An asparagine in a surface loop was the hub of this site, with the binder's first two CDR loops gathered around it and the third reaching toward the neighbouring helices. The target was a bacterial DUF3303 domain-containing protein, and the binder was a nanobody. Every structure and every verdict on binding here came from prediction, and nothing was measured.

The target sequence: MQTYIVHWQFPDQESHMQGAEAFAGFVEGGCEGDEFDGFKVLNRVVNPEGANGWAIVESSNHQNIWKWSSIWVDNFGVEIEVTPVLTDKEFLSVHKEIAAASN

The starting nanobody: QVQLVESGGGLVQAGGSLRLSCAASGSFRILLEMGWYRQAPGKQRDFLAVIRRRGRTNYADSVKGRFTISRDNAKNTAYLQMNSLKVEDTAVYYCAALVISGGILDYWGQGTQVTVSS

Numbering ran sequentially along each chain, without an antibody scheme. That asparagine was the target's Asn75, hydrogen-bonded by the binder's Glu33 and Arg53. The starting nanobody served as the current lead until a mutation improved on it.

The first trial was L98W in CDR3, where leucine rested against the target's Ile71. Relative to the current lead, the mutation made the nanobody a poorer predicted binder. No reliable bound arrangement emerged, so we could only suspect that the indole was too bulky.

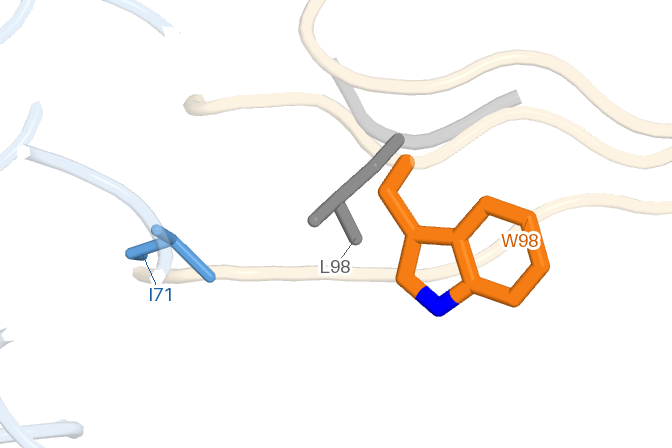
L98W beside the target's Ile71, with the old side chain in gray, the new one in orange and target residues in blue. Only one of the repeated predictions is pictured each time, with dashes for its possible hydrogen bonds; only those that persist from model to model count as bonds in the text.

Next came R29S in CDR1. The arginine lay along the target's Glu21 and formed salt bridges with it and Glu28. This mutation yielded a looser binder in the prediction. The complex could not be modelled with confidence, but serine was plausibly too short to reach across that helix.

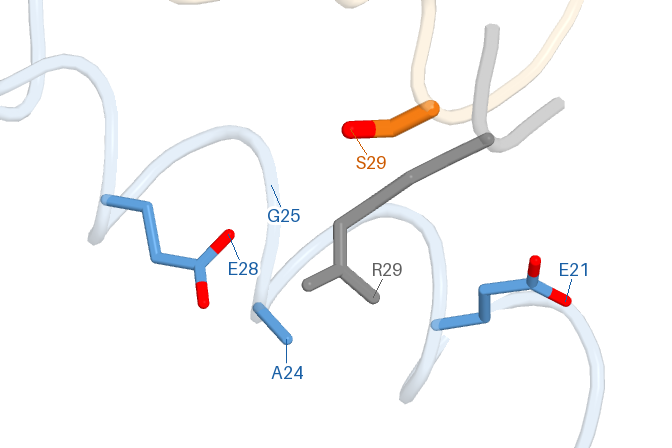
R29S with the target's Glu21, Ala24, Gly25 and Glu28.

In CDR2, R54K replaced an arginine that covered the target's Asn75, Phe76 and Gly77. With lysine, the model suggested, the nanobody might well bind less avidly. Its placement was too uncertain to explain why, though keeping the positive charge was evidently not enough.

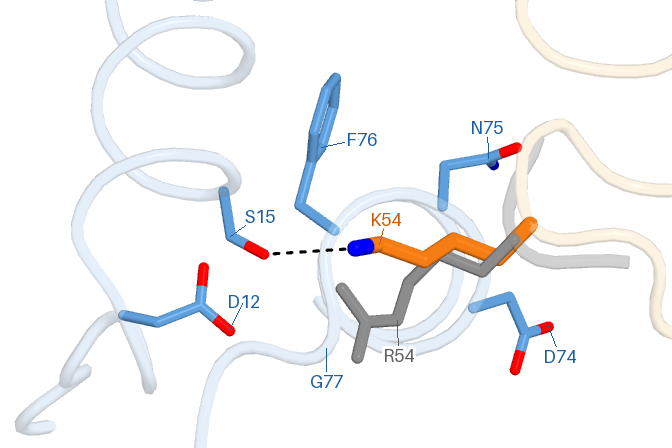
R54K near the target's Asp12, Ser15 and the stretch from Asp74 to Gly77.

Back in CDR3, G103L altered a glycine whose backbone hydrogen-bonded to the backbone of the target's Gly25. The result was a weaker predicted binder. Again there was no dependable structure, but such a close approach of two backbones may have left little room for a side chain.

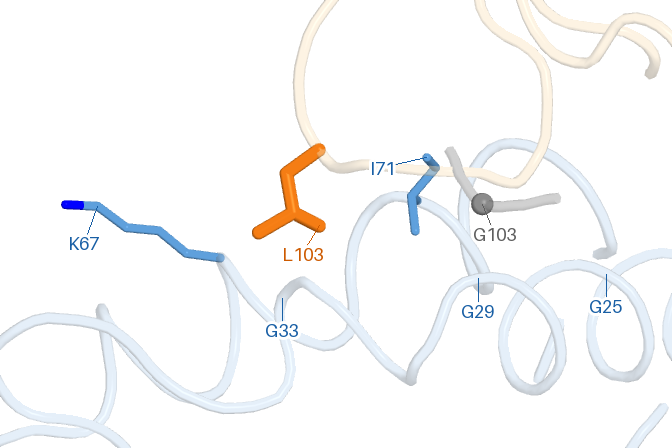
G103L laid onto the earlier design's pose, with target residues including Gly25, Gly29 and Ile71.

Then came R52F in CDR2, where arginine leaned on the target's Asp74 and Asn75 without forming a salt bridge. It yielded a far tighter binder by prediction and became the current lead. Phenylalanine touched only Asp74, so the gain did not come from added contacts. Perhaps a rigid, flat ring fitted better than a flexible, charged chain with no partner.

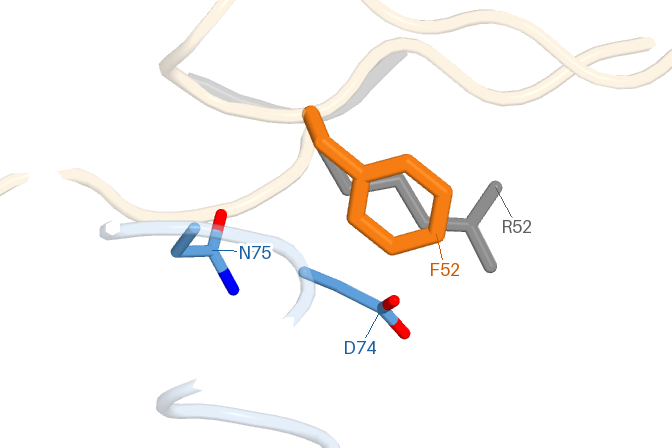
R52F with the target's Asp74 and Asn75.

On that background came R54L. The binder's Arg54 still covered the target's Asn75, Phe76 and Gly77, and now also hydrogen-bonded to Ser15. With leucine, the nanobody was expected to bind much as before, and the current lead stayed. Leucine kept Asn75 and Phe76 but lost the other partners, while the binder's Ile30 picked up the target's Glu21. Nonpolar contact apparently sufficed here, although lysine had fared worse on the earlier background.

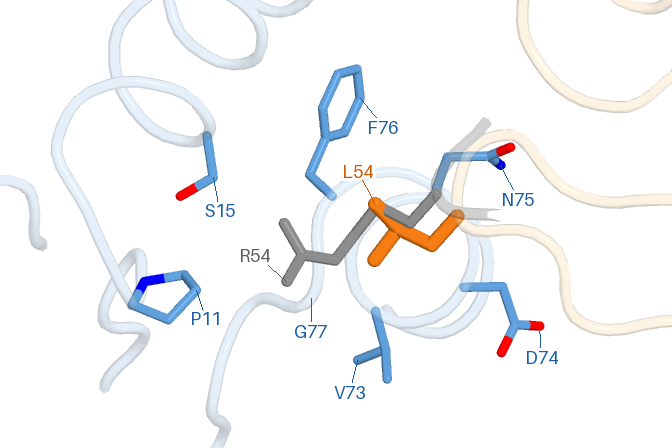
R54L with target residues including Ser15, Asn75, Phe76 and Gly77.

The next trial, I100M, changed a CDR3 isoleucine that sat against the target's Ala22 and Gly25. It made the nanobody a better predicted binder and was carried forward alongside R52F. Methionine kept those contacts and reached on to Phe26 and Trp72. The binder's Ile104 gave up Phe26, and its Arg29 gained Ala24. A slender, flexible chain probably entered this hydrophobic recess more deeply than branched isoleucine could.

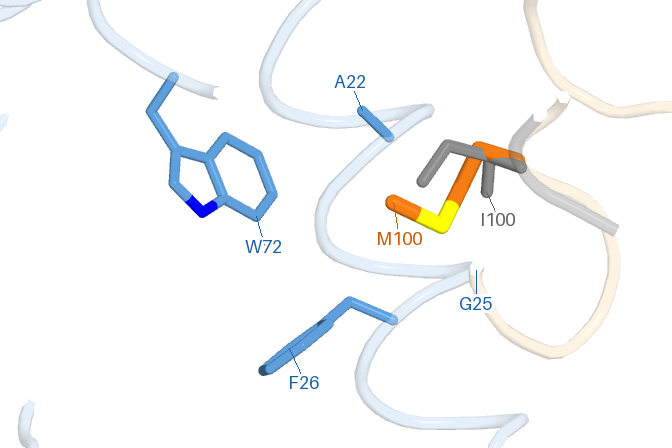
I100M with the target's Ala22, Gly25, Phe26 and Trp72.

In CDR1, I30F replaced an isoleucine nestled among the target's Gln18, Ala22 and Phe76. The mutation yielded a much looser binder in the model. The ring touched Gln18, Glu21 and Ala22 but lost Phe76. The hydrogen bond from the binder's Arg53 to Gln18 disappeared too, as did its Leu32 contact with Ile71. The ring seemed too large for the space and likely displaced its neighbours.

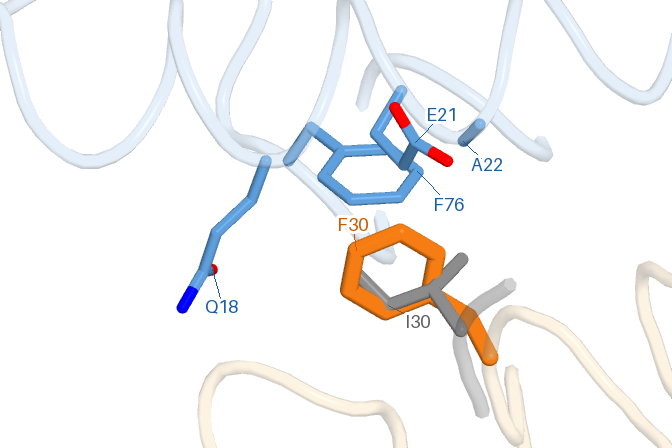
I30F with the target's Gln18, Glu21, Ala22 and Phe76.

G103L then returned on the current lead, where the binder's glycine still made its backbone bond to the target's Gly25. The prediction was that it would bind less avidly. This time a structure showed the leucine against the target's Glu32, the Gly25 bond gone, and the binder's Gly102 bonding to the backbone of the target's Gly29. The loop had apparently shifted along the helix to make room.

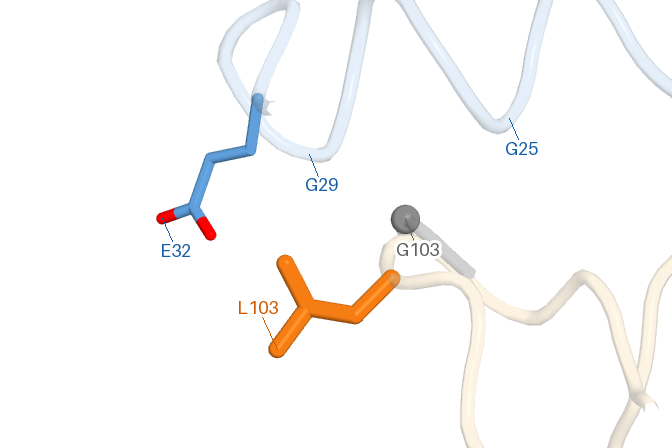
G103L with the target's Gly25, Gly29 and Glu32.

R56H tested the CDR2 arginine that formed a salt bridge with the target's Asp74. It left the nanobody an equivalent predicted binder and was not kept. Histidine made no lasting contact with the target, and the binder's Arg54 lost its bond to Ser15. The salt bridge seemed to add little, as often happens when water competes for both charges.

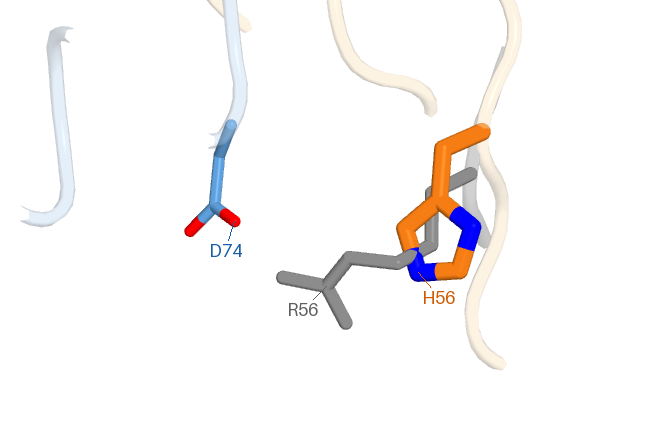
R56H beside the target's Asp74.

R29Y revisited the binder's Arg29, which now lay over the target's Glu21 and Ala24 and paired with Glu21 and Glu28. It yielded a binder computed to match the current lead, so arginine stayed. Tyrosine stretched across Glu21, Ala24, Gly25 and Glu28, and hydrogen-bonded to Glu28. Taken with the serine result, this suggested that length and a polar tip mattered more than charge.

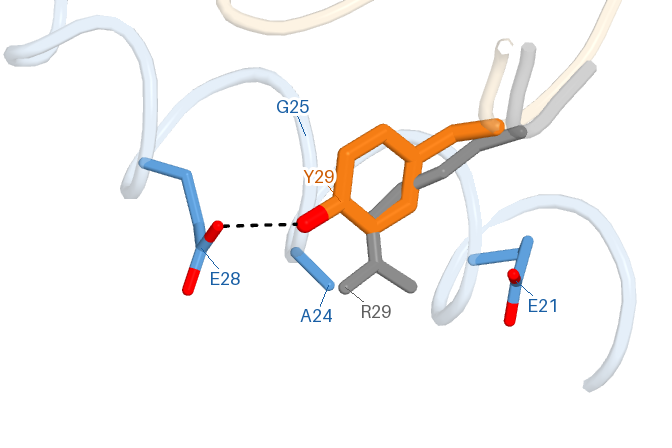
R29Y with the target's Glu21, Ala24, Gly25 and Glu28.

G103S put a small side chain on the binder glycine that bonded to the target's Gly25. With serine, the nanobody was expected to bind less avidly. Serine only grazed the target's Glu32, and as with leucine, the Gly25 bond gave way to one between the binder's Gly102 and the target's Gly29. Even a small side chain seemed enough to move the loop.

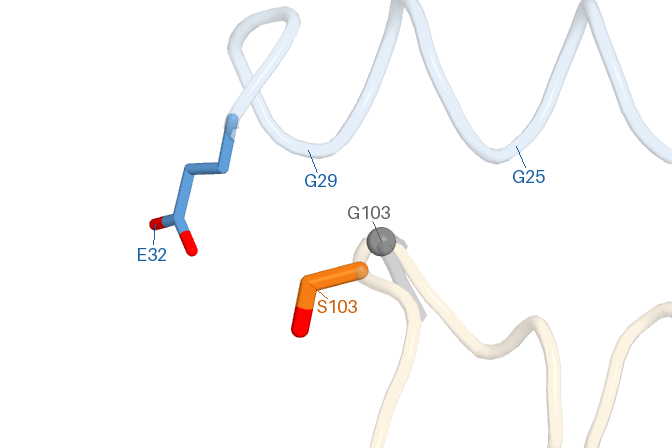
G103S with the target's Gly25, Gly29 and Glu32.

M100Y replaced the methionine that reached the target's Ala22, Gly25, Phe26 and Trp72. It made the nanobody a far poorer predicted binder. Tyrosine retained only Gly25 and Phe26. The binder's Gly103 lost its backbone bond, and Ile104 lost the target's Ile71, which Leu98 now touched. The stiff ring probably could not enter the recess and pushed CDR3 out of place.

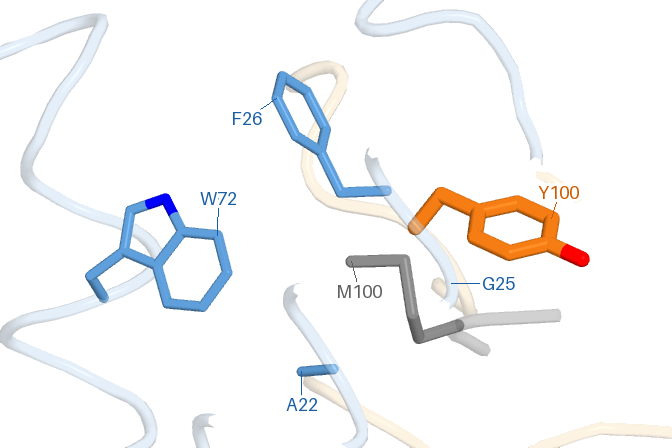
M100Y with the target's Ala22, Gly25, Phe26 and Trp72.

M100W put tryptophan in place of that same methionine, among the same target residues. It yielded a much looser binder by prediction. No trustworthy complex was obtained, but the result fitted the idea of a recess too narrow for rings.

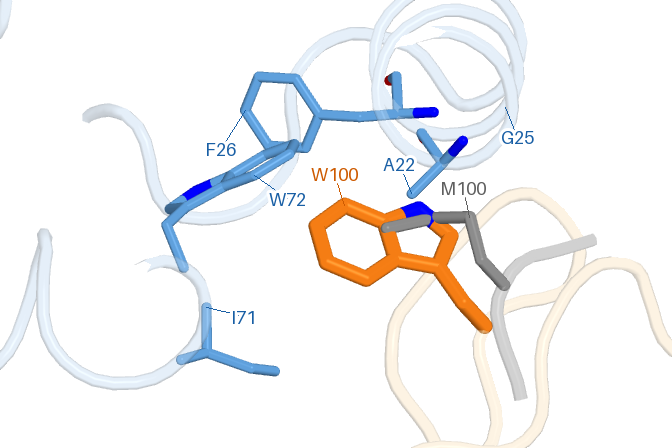
M100W with the target's Ala22, Gly25, Phe26, Ile71 and Trp72.

F52Y added a hydroxyl to the binder's ring resting on the target's Asp74. The nanobody was predicted to bind just about as before, and phenylalanine was retained. Tyrosine touched Asn75 as well as Asp74, with no evident benefit. The shared ring was presumably what counted.

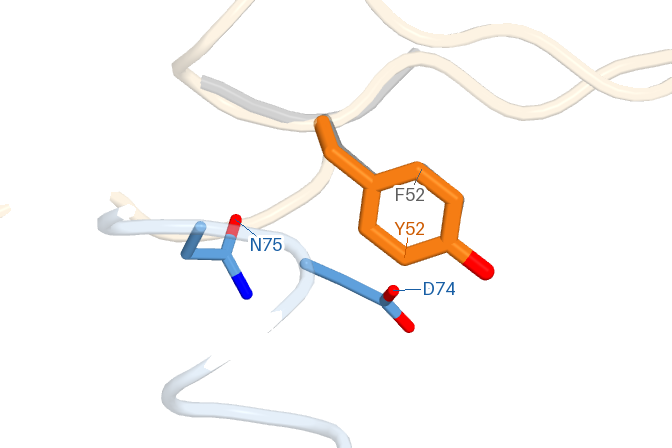
F52Y with the target's Asp74 and Asn75.

G102H changed a CDR3 glycine that only brushed the target's Gly25, Glu28 and Gly29. It made the nanobody a better predicted binder and joined R52F and I100M in the current lead. Histidine settled against Glu28, and the binder's Gly103 kept its backbone bond. Unlike its neighbour, this position apparently had room for a side chain, and a polar ring suited the acidic surface.

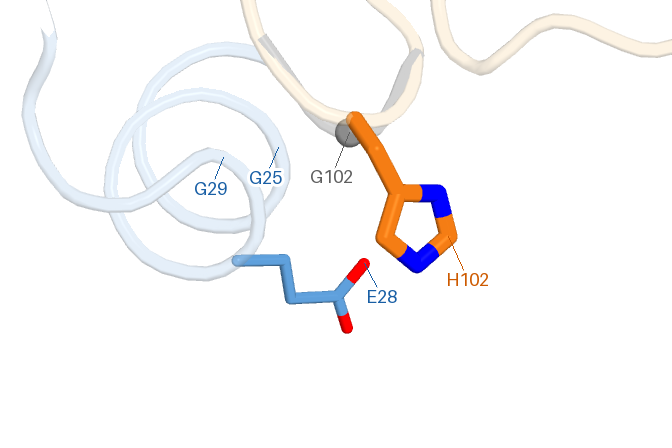
G102H with the target's Gly25, Glu28 and Gly29.

I30F was tried again on this new background, where the binder's isoleucine still touched the target's Gln18, Ala22 and Phe76. It yielded a far looser modelled binder. The ring again traded Phe76 for Glu21, and the binder's Arg53 again lost its bond to Gln18. The repetition strengthened the case for crowding.

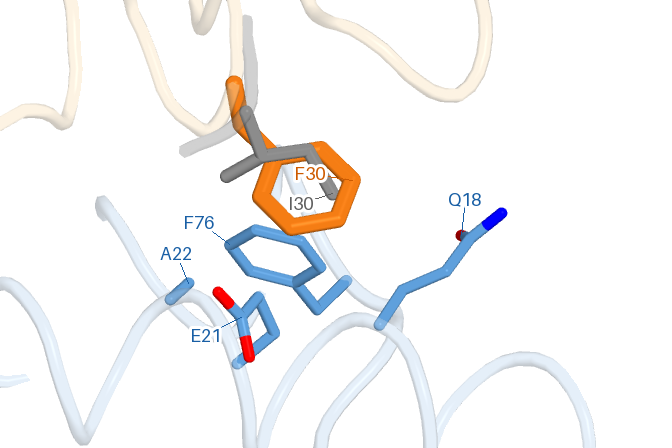
I30F with the target's Gln18, Glu21, Ala22 and Phe76.

F52L exchanged the binder's ring on the target's Asp74 for a branched aliphatic chain. With leucine, the nanobody was expected to bind far less avidly. Leucine still touched Asp74, so the contacts did not explain the drop. Across the variants at this position, an aromatic ring seemed to matter more than hydrophobicity alone.

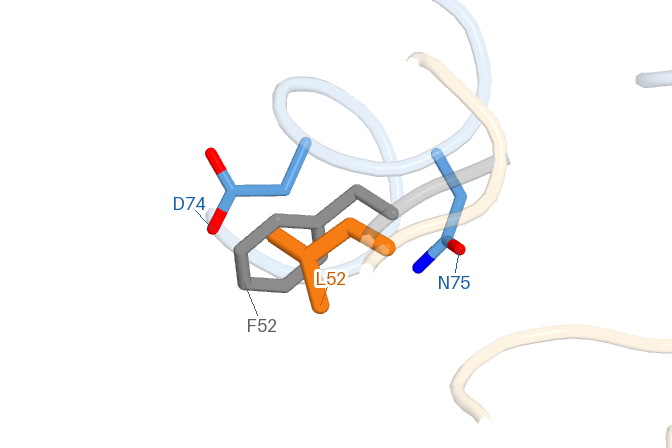
F52L with the target's Asp74 and Asn75.

R56H was also repeated, again removing the binder arginine paired with the target's Asp74. It gave an equivalent predicted binder, and the current lead stood. Histidine once more found no stable partner, supporting the view that this salt bridge was dispensable.

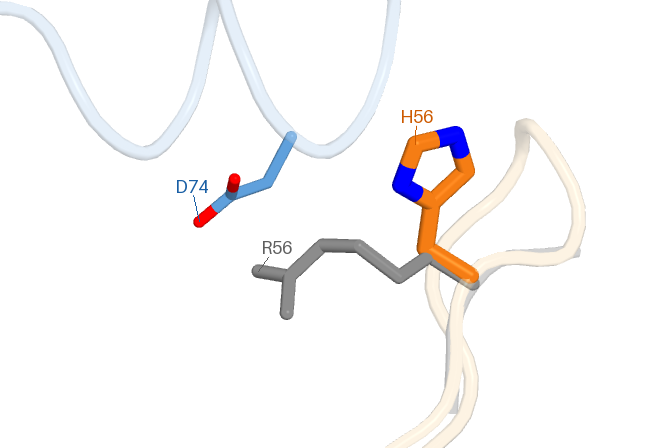
R56H beside the target's Asp74.

The best design overall carried R52F, I100M and G102H. It was predicted to bind far better than the starting nanobody, with a confidently modelled interface.

Its sequence: QVQLVESGGGLVQAGGSLRLSCAASGSFRILLEMGWYRQAPGKQRDFLAVIFRRGRTNYADSVKGRFTISRDNAKNTAYLQMNSLKVEDTAVYYCAALVMSHGILDYWGQGTQVTVSS

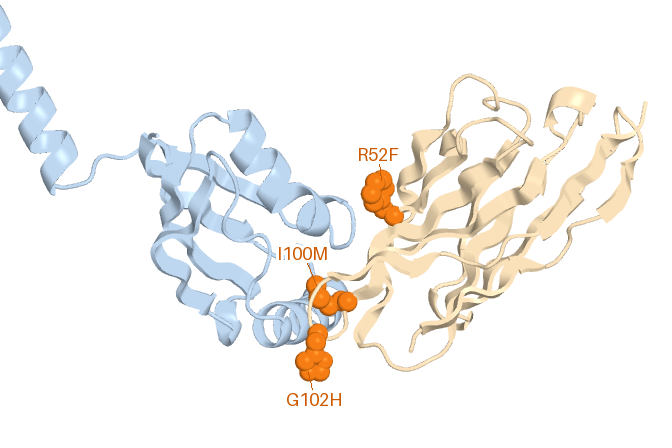
The final complex, with the target in pale blue, the binder in pale orange and the side chains that differ from the start as orange spheres.

So what did this target want from a binder? The predictions favored an aromatic ring at binder position 52 against the target's Asp74, a slender methionine at 100 reaching toward Phe26, and histidine at 102 against Glu28. They favored keeping compact Ile30 beside the target's Phe76, and Gly103 with its backbone bond to Gly25. Position 29 did best with a long, polar-tipped side chain across the target's Glu21 and Glu28. The binder's Glu33 and Arg53 held Asn75 in both the starting and final models, though neither was tested.

Positive charge appeared optional at binder positions 54 and 56, which tolerated leucine and histidine respectively. The predictions argued against the bulky rings tried at 30, 98 and 100, against serine at 29, leucine at 52 and lysine at 54, and against giving position 103 even a small side chain.